An antibody Fv against the GST N-terminal domain of rice IN2-1 homolog B

A surface that mixes charged and nonpolar groups poses a double problem: a partner must cover the greasy parts while replacing the water it strips from the polar ones. The GST N-terminal domain of protein IN2-1 homolog B, from Oryza sativa subsp. indica, presented such a surface across its helices and neighboring loops. All structures and binding outcomes described here came from computation, and none was measured.

Target sequence: GTTRLYVAYHCPYAQRAWIARNYKGLQDKIKIVAIDLADRPAWYKEKVYPENKVPSLEHNNQVKGESLDLVKYIDTNFEGPA

Starting Fv: VH: QVQLQESGAEVMKPGASVKISCKATGYDFKYATIEWVKQRPGHGLEWIGEIFPYYNVPYYNEKFKGKATFTADTSSNTAYMQLSSLTSEDSAVYYCARDGGYDGYWGQGTTLTVSS VL: DIELTQSPATLSVTPGDSVSLSCRASQSVSDYLHWYQQKSHESPRLLIKYATTLESGIPSRFSGSGSGTDFTLSINSVETEDFGMYFCQQGSLYPLTFGGGTKLEIK

Predicted starting complex, target first:
């Protein structure tokens, strides 16, 4: 399935995972989906990430949250510079 | 047990530079940001900025650009903040904190006194 | 920069009283608002993250509410160990910012 990183523009916590993705050259493998924090769509909480926070990463039909865990996850589960 | 251990208190003269360290133990240092925070009596807490050890790239609050310089050494699991051209306004307690501070891990604080 | 305004500046109470501390943001921070306690000569201690989530190990007499611009930290039945400074911090937008604090002191 498609790998998606859910973010909000200018959010410090989402930036960490976004930068990790870009540093490893994963722009074609991990798609960015922007979430409006001020008006979060119902589908995000209902169908993607019940905690309703950014960032989250949808990979292999599972969704992971927490920015610290996601940086490590991206580093260890995708090829690219360490 | 996550711990952040800062270097000891410093007394400095105006115009000098100082380097404060923050040694991390109990987690994988390169995957979490280190925040630096200034606290003066009557001025509250100010976020100076953060460093991403994974990328070795700092991000500074605009108010502190030119004053603070961040580095990180992943071989010793230590983050550093250098403050330059010290004035009495730099007298404060300086904290390091992990990952925005909201995961609950803060250093013990480093007191800097700048006096002539 | 997002300004966080805390009120009151000082709150004098007797142990056993219930209190509410206010934090108001100059623009929406969603629910990306965190609360800390700081006692004299100590580093900040996280109490509440994301406006309402109680940090592990924090007594249940603490609770948080609000979203957007208006936030409240509540303490049911203040204990002697609760006196000290309280401040809010937003994580919605760079630069990260803190409120000026509320001092909770014994009456």
């Amino acid at each position: 399935g498609t790998t998606r990183l859910y973010v909000a523009y200018h959010c410090p916590y989402a930036q960490r995972a976004w930068i990790a993705r870009n540093y490893k050259g994963l722009q074609d493998k991990i798609k960015i989906v922007a979430i409006d924090l001020a008006d979060r769509p119902a589908w995000y909480k209902e169908k993607v990430y019940p905690e309703n926070k950014v960032p989250s990463l949808e990979h292999n039909n599972q969704v992971k949250g927490e920015s610290l865990d996601l940086v490590k996850y991206i580093d260890t589960n995708f090829e690219g510079p360490a | 047990q996550v711990q952040l251990q800062e270097s000891g208190a410093e007394v400095m003269k105006p115009g000098a530079s100082v380097k404060i360290s923050c040694k991390a133990t109990g987690y994988d240092f390169k995957y979490a940001t280190i925040e630096w925070v200034k606290q003066r009596p009557g001025h509250g807490l100010e976020w100076i900025g953060e460093i991403f050890p994974y990328y070795n790239v700092p991000y500074y609050n605009e108010k502190f650009k030119g004053k603070a310089t961040f580095t990180a050494d992943t071989s010793s699991n230590t983050a550093y903040m250098q403050l330059s051209s010290l004035t009495s306004e730099d007298s404060a307690v300086y904290y390091c904190a992990r990952d925005g501070g909201y995961d609950g891990y803060w250093g013990q604080g480093t007191t800097l006194t700048v006096s002539s | 920069d997002i300004e966080l305004t805390q009120s009151p500046a000082t709150l004098s109470v007797t142990p056993g009283d219930s209190v509410s501390l206010s934090c108001r943001a100059s623009q929406s921070v969603s629910d990306y608002l965190h609360w800390y306690q700081q006692k004299s000569h100590e580093s900040p201690r996280l109490l509440i993250k994301y406006a309402t989530t109680l940090e592990s190990g924090i007594p249940s007499r603490f609770s948080g509410s609000g979203s957007g611009t208006d936030f409240t930290l509540s303490i049911n039945s203040v204990e002697t160990e609760d006196f000290g400074m309280y401040f809010c911090q937003q994580g919605s937008l760079y630069p990260l910012t803190f409120g000026g604090g509320t001092k909770l002191e014994i009456k």

Numbering is sequential along each chain, rather than by an antibody scheme. Antibody residues carry the prefix VH or VL; unprefixed residues are the target's. Each variant was built on, and compared with, the best design so far, called the incumbent.

1. Per the model, VH K30N with VL L93T probably lowered affinity for the target. VH Lys30 had only grazed Asp75, while VL Leu93 had rested against His10 in a target loop. The variant yielded no reliable pose. Shortening the leucine may have uncovered the histidine ring, but the two mutations could not be judged separately. The starting design remained the incumbent.

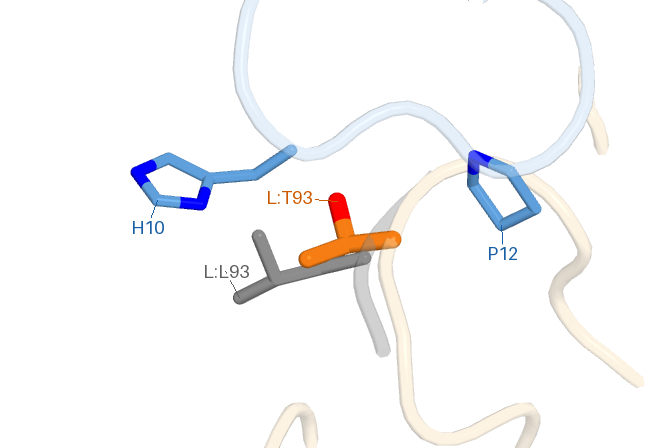
VL L93T beside His10 and Pro12, with the old side chain gray, the new one orange and target residues blue, as in all close-ups. Only one of the repeated predictions is pictured each time, with dashes for its possible hydrogen bonds; the discussion ignores those that don't recur across predictions.

2. According to the prediction, the VL L96V variant bound better than the incumbent, which it replaced. The leucine in CDR-L3 had packed against Pro12; the shorter valine only brushed it. VL Tyr94 gained packing on His10, and VH Tyr54 lost its hydrogen bond to Asp75. The smaller side chain may have let the loop settle more comfortably against the target.

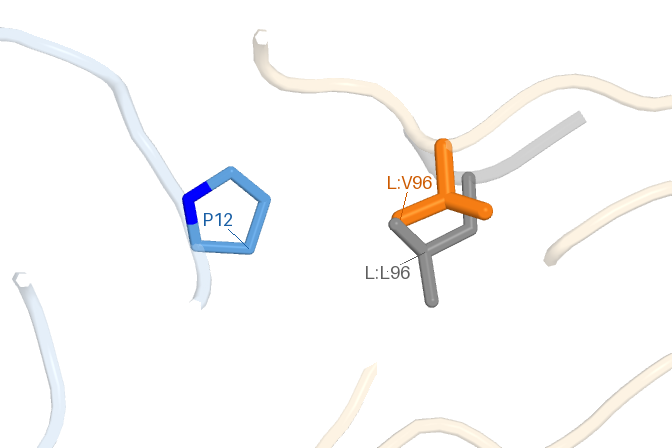
VL L96V next to Pro12.

3. VL S92Y against the incumbent gave a large predicted binding advantage to the incumbent. The serine in CDR-L3 had lain in light contact with His10, Cys11, Pro12 and Leu37. With tyrosine there, no trustworthy pose emerged. A position hemmed in so closely probably lacked room for an aromatic ring, and serine was kept.

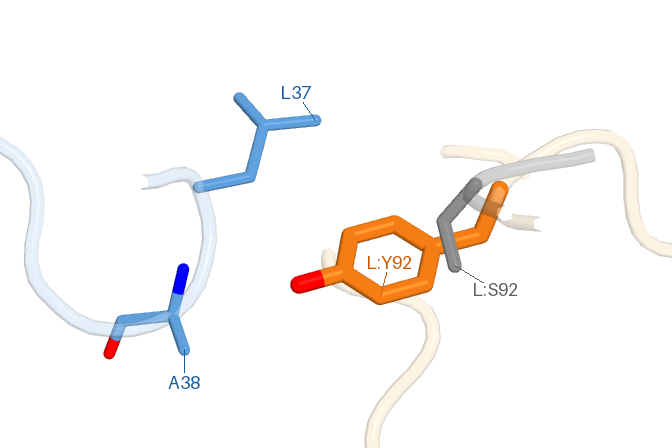
VL S92Y with Leu37 and Ala38.

4. Predicted affinity after VH Y55E and VL G91V stood about level with that of the incumbent. VH Tyr55 had covered helical Ala20 and Tyr23, whereas the glutamate lay against Ile19 and Tyr23. Valine turned the marginal contacts of VL Gly91 into packing on Tyr13. Elsewhere, changes included a new salt bridge from VH Lys30 to Asp75 and loss of the one from VH Glu35 to Arg16. Gains and losses may have cancelled, and neither mutation was retained.

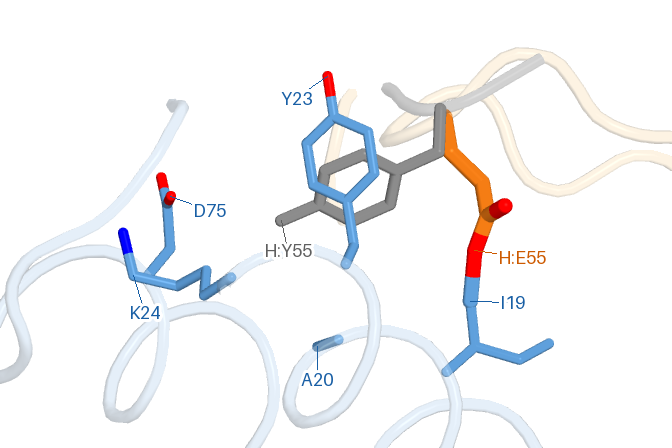
VH Y55E among Ile19, Ala20, Tyr23, Lys24 and Asp75.

5. Versus the incumbent, the variant with VH Y55L and VL Y32H was probably a much weaker binder. Besides changing the residue over Ala20 and Tyr23, it removed a CDR-L1 tyrosine that packed on Tyr13 and Leu37 and hydrogen-bonded to the Val54 backbone. Histidine, being shorter and more polar, would struggle to do both jobs. No dependable pose was found, leaving the blame undivided, and the pair was dropped.

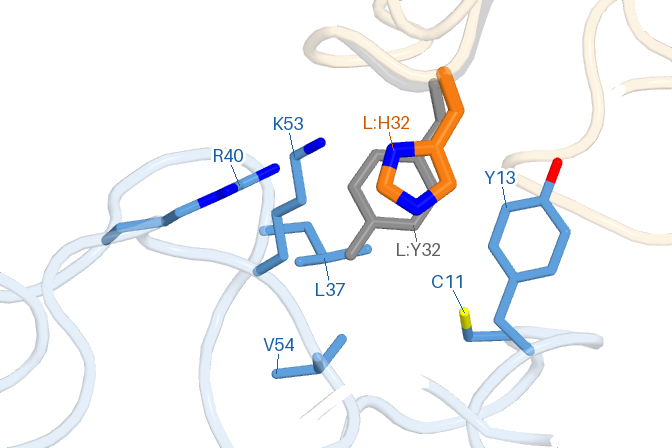
VL Y32H amid Cys11, Tyr13, Leu37, Arg40, Lys53 and Val54.

6. The variant with VH Y102S and VL S30A looked, in the model, like a better binder than the incumbent. VH Tyr102 had packed on Tyr13, but the serine made no consistent contact. VL Ala30 gave up a hydrogen bond to Arg40, only skimming it and Leu37. The bond from VH Thr33 to Arg16 and the packing of VL Tyr50 on Tyr13 also disappeared. These losses did not explain the gain. Both mutations were carried forward.

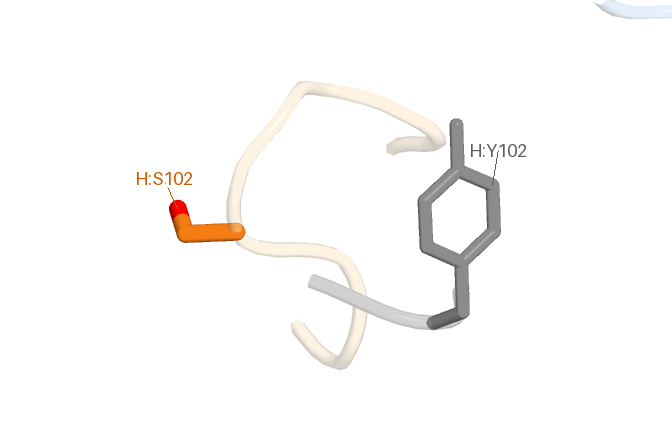
VH Y102S, with the old binder superposed on the new pose and no target residue near enough to be drawn.

7. Per the model, VH T33N with VL Y32L probably lowered affinity sharply. VH Thr33 had lain against Arg16, and VL Tyr32 had still joined Tyr13, Leu37 and Val54. Leucine offered nonpolar surface but no hydroxyl for the Val54 backbone. That loss was a plausible cause, though the asparagine may have contributed and no credible pose was available to inspect. The incumbent stayed.

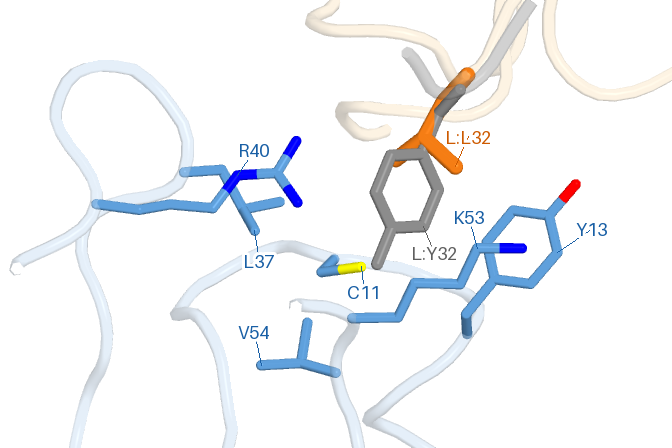
VL Y32L with Cys11, Tyr13, Leu37, Arg40, Lys53 and Val54.

8. According to the prediction, the variant with VH G100M and VL Y32E bound far worse than the incumbent. VH Gly100 had just reached Leu68, and methionine demanded much more space there. Glutamate put a charge where the VL Tyr32 ring had met Tyr13 and Leu37, a potentially costly burial. The complex could not be placed with confidence, so either explanation remained possible. Both mutations were discarded.

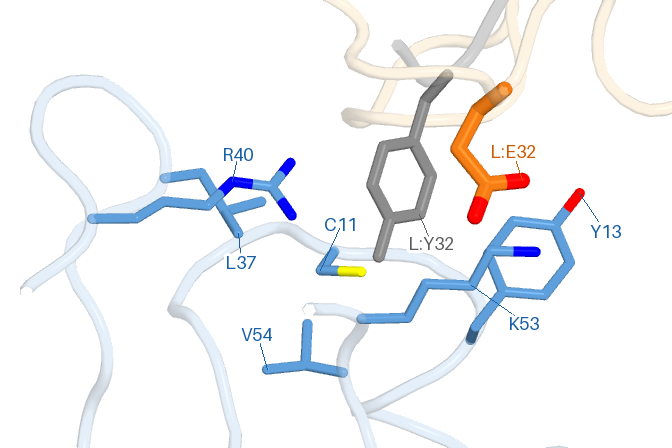
VL Y32E and the surrounding Cys11, Tyr13, Leu37, Arg40, Lys53 and Val54.

9. VH Y31K with VH Y59N, set against the incumbent, left the incumbent far ahead in predicted binding. VH Tyr31 in CDR-H1 had lain along Val71, Lys72 and Asp75, hydrogen-bonding to the last; VH Tyr59 had scarcely met Gln15. Lysine could in principle pair with Asp75, but it lacked the flat ring and brought like charge toward Lys72. Position 31 was thus the likelier culprit, although no reliable pose supported this. Both tyrosines stayed.

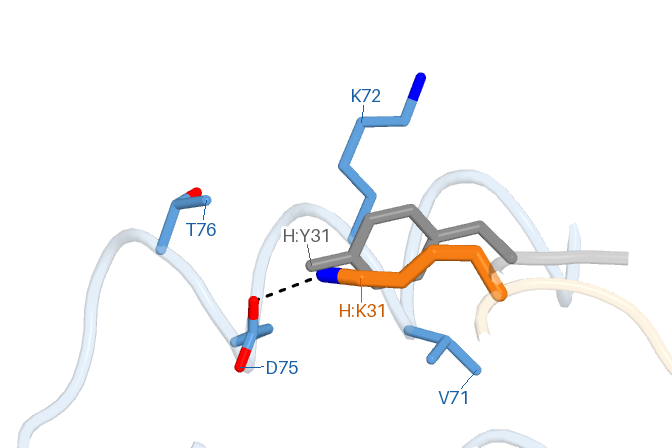
VH Y31K beside Val71, Lys72, Asp75 and Thr76.

10. Predicted affinity after VL Y94H stood far below that of the incumbent. The CDR-L3 tyrosine had packed on Pro12 and Gln15 while its backbone hydrogen-bonded to that of His10. Histidine kept only the Pro12 contact, and a new salt bridge from VH Asp28 to Lys72 did not compensate. The larger ring apparently helped hold the main chain in register, so tyrosine was retained.

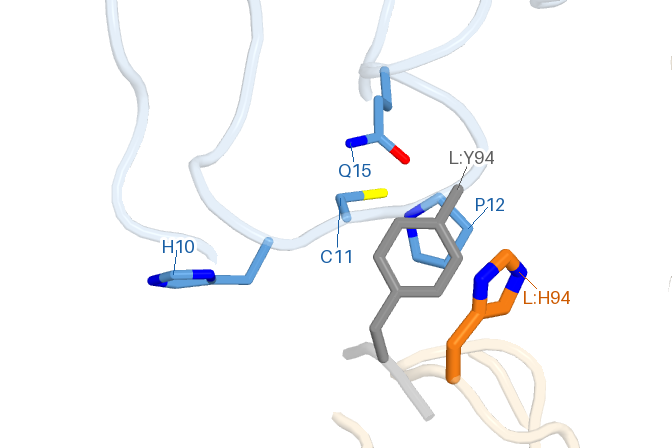
VL Y94H with His10, Cys11, Pro12 and Gln15.

11. Versus the incumbent, the variant with VH F52Q and VL Y32W was probably by far the weaker binder, and it was set aside. VH Phe52 had packed against Arg16, Leu68 and Val71, a largely nonpolar setting for a glutamine amide. Tryptophan kept VL position 32 aromatic but was bulkier and lacked the hydroxyl presumed to reach Val54. No convincing pose remained to distinguish the two effects.

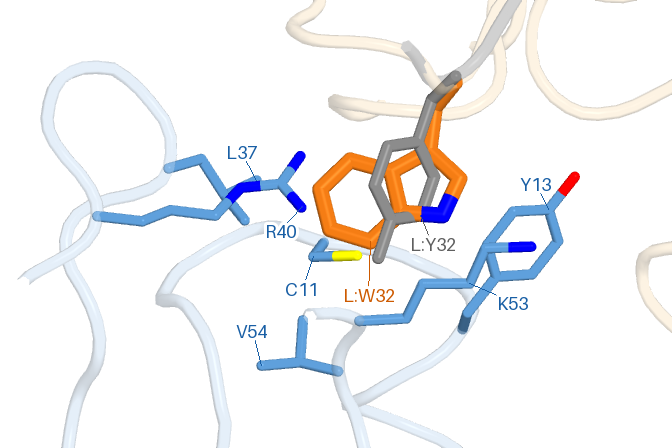
VL Y32W among Cys11, Tyr13, Leu37, Arg40, Lys53 and Val54.

12. The VH D28S variant looked, by prediction, like neither a better nor a worse binder than the incumbent. The CDR-H1 aspartate had made only glancing contact with Lys72, and serine made no lasting contact. Such a loose charge pair, probably well solvated, seemed to contribute little. Aspartate remained in place.

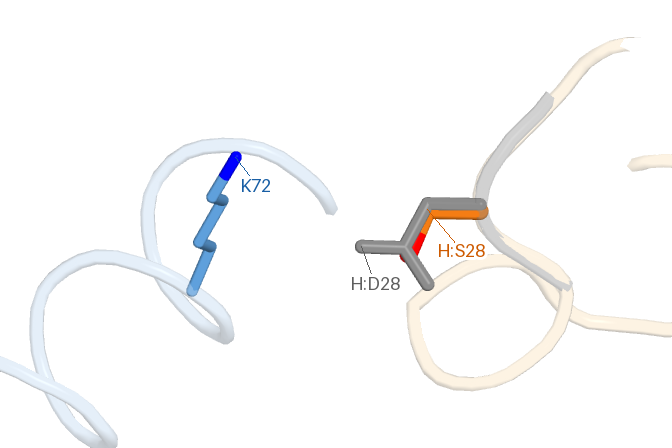
VH D28S near Lys72.

13. Per the model, VH G101E probably raised affinity for the target, and the variant became the incumbent. Glycine in CDR-H3 had made no stable contact; glutamate packed against Tyr13, Glu66 and Ser67 and hydrogen-bonded to the Ser67 backbone. A backbone amide is a good partner for a carboxylate, which may have outweighed repulsion from nearby Glu66. VH Asp99 and VH Glu50 lost their salt bridges to Arg16, but VH Asp99 gained a hydrogen bond to Tyr13 and VH Thr33 regained one to Arg16.

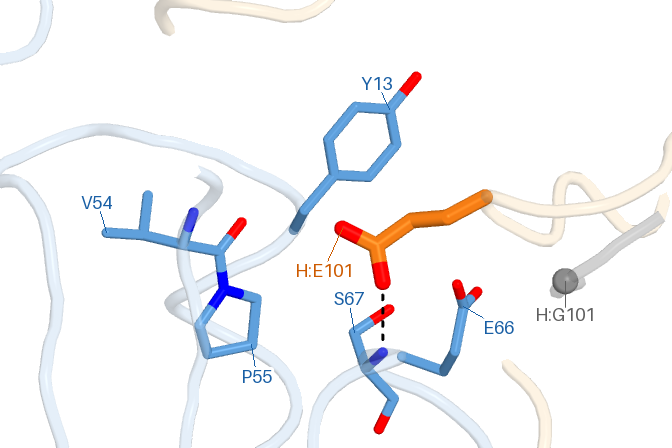
VH G101E with Tyr13, Val54, Pro55, Glu66 and Ser67.

14. According to the prediction, the variant with VH G100T and VL G91A bound better than the incumbent. Both glycines had been at the limit of contact. Now VH Thr100 packed on Leu68 and VL Ala91 on Tyr13. Framework VL Lys49 gained a hydrogen bond to Tyr13, while VL Tyr50 left that ring and VH Val57 left Tyr23. The small side chains plausibly filled gaps and stiffened their loops. They were adopted together, their individual shares unknown.

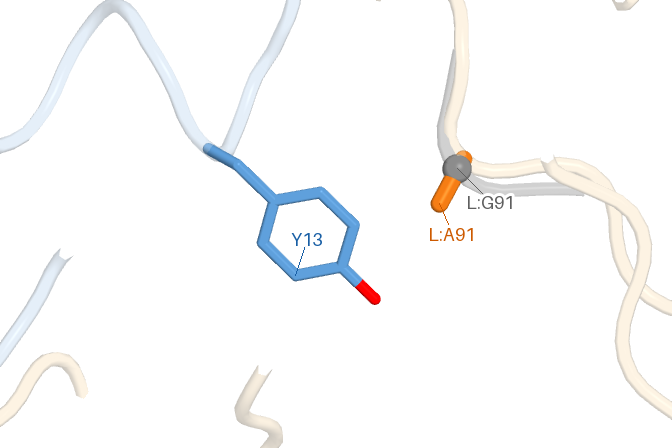
VL G91A beside Tyr13.

15. VH F52L with VH Y54V, compared with the incumbent, gave the predicted binding advantage to the variant. In CDR-H2, VH Phe52 had packed on Arg16 and Ile19; leucine instead met Ile19 and Val71, a good aliphatic match. VH Val54 surrendered the tyrosine's packing and hydrogen bond at Asp75, but VH Tyr55 took over both, and VH Val57 reached Ile19. Trimming the two rings apparently let the loop repack, and both mutations were kept.

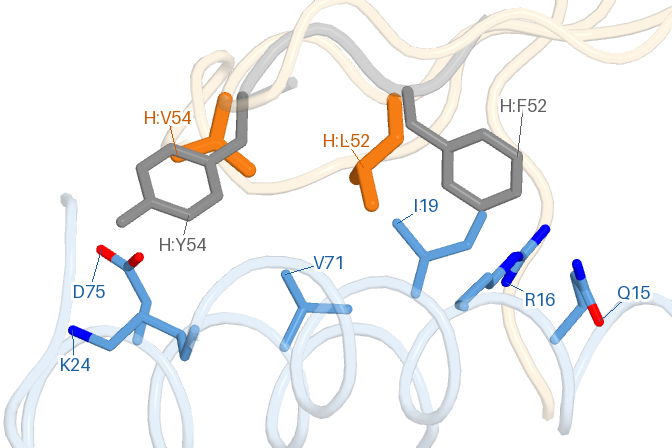
VH F52L and VH Y54V with Gln15, Arg16, Ile19, Lys24, Val71 and Asp75.

16. Predicted affinity after VH T33I and VH E101G stood far below that of the incumbent. Isoleucine packed on Arg16 as threonine had. Glycine, however, lost the hydrogen bonds to the Ser67 backbone and side chain and only grazed Tyr13. VH Asp99 also let go of Tyr13, and restored salt bridges from it and VH Glu50 to Arg16 did not rescue the variant. This largely mirrored variant 13, implicating the glutamate's removal, though the isoleucine was not tested alone. The incumbent was kept.

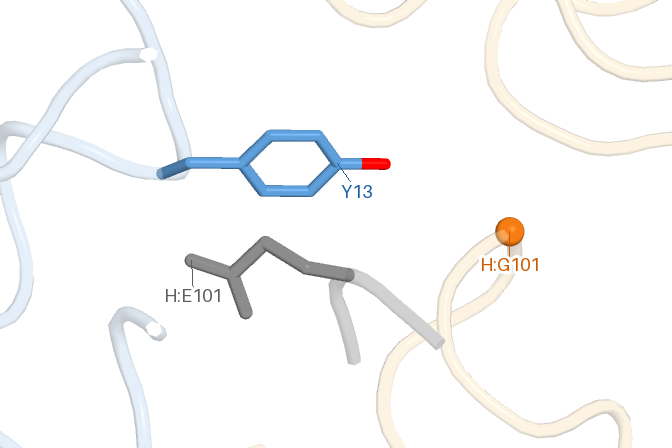
VH E101G near Tyr13, with the old binder superposed on the new pose.

Variant 15 was the best overall, with a confidently modelled interface and far better predicted binding than the start. It carried VH F52L, Y54V, G100T, G101E and Y102S, and VL S30A, G91A and L96V.

Final Fv: VH: QVQLQESGAEVMKPGASVKISCKATGYDFKYATIEWVKQRPGHGLEWIGEILPVYNVPYYNEKFKGKATFTADTSSNTAYMQLSSLTSEDSAVYYCARDTESDGYWGQGTTLTVSS VL: DIELTQSPATLSVTPGDSVSLSCRASQSVADYLHWYQQKSHESPRLLIKYATTLESGIPSRFSGSGSGTDFTLSINSVETEDFGMYFCQQASLYPVTFGGGTKLEIK

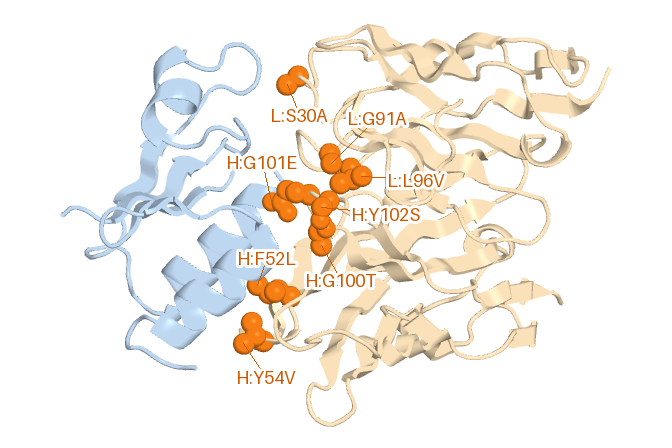
The final complex, with the target pale blue, the binder pale orange and side chains differing from the start as orange spheres.

The predictions favored a binder that surrounded Tyr13 with packing and hydrogen bonds while gripping the adjacent backbone. This meant glutamate at VH 101 for Ser67, tyrosine at VL 94 for His10, Pro12 and Gln15, and tyrosine at VL 32 for Leu37 and Val54. Every replacement of VL Tyr32 fared far worse, although each had a companion mutation. On the helices, the preferred design offered leucine at VH 52 to Ile19 and Val71, and tyrosines at VH 31 and VH 55 to Asp75. VH Glu35 paired with Arg16, but further salt bridges there did not ensure better predicted binding.

Compact side chains suited the close approaches: threonine at VH 100, alanine at VL 91 and valine at VL 96. The predictions argued most directly against bulk at VL 92 and histidine at VL 94, and more tentatively against polar or charged substitutes for the rings at VH 31, VH 52 and VL 32.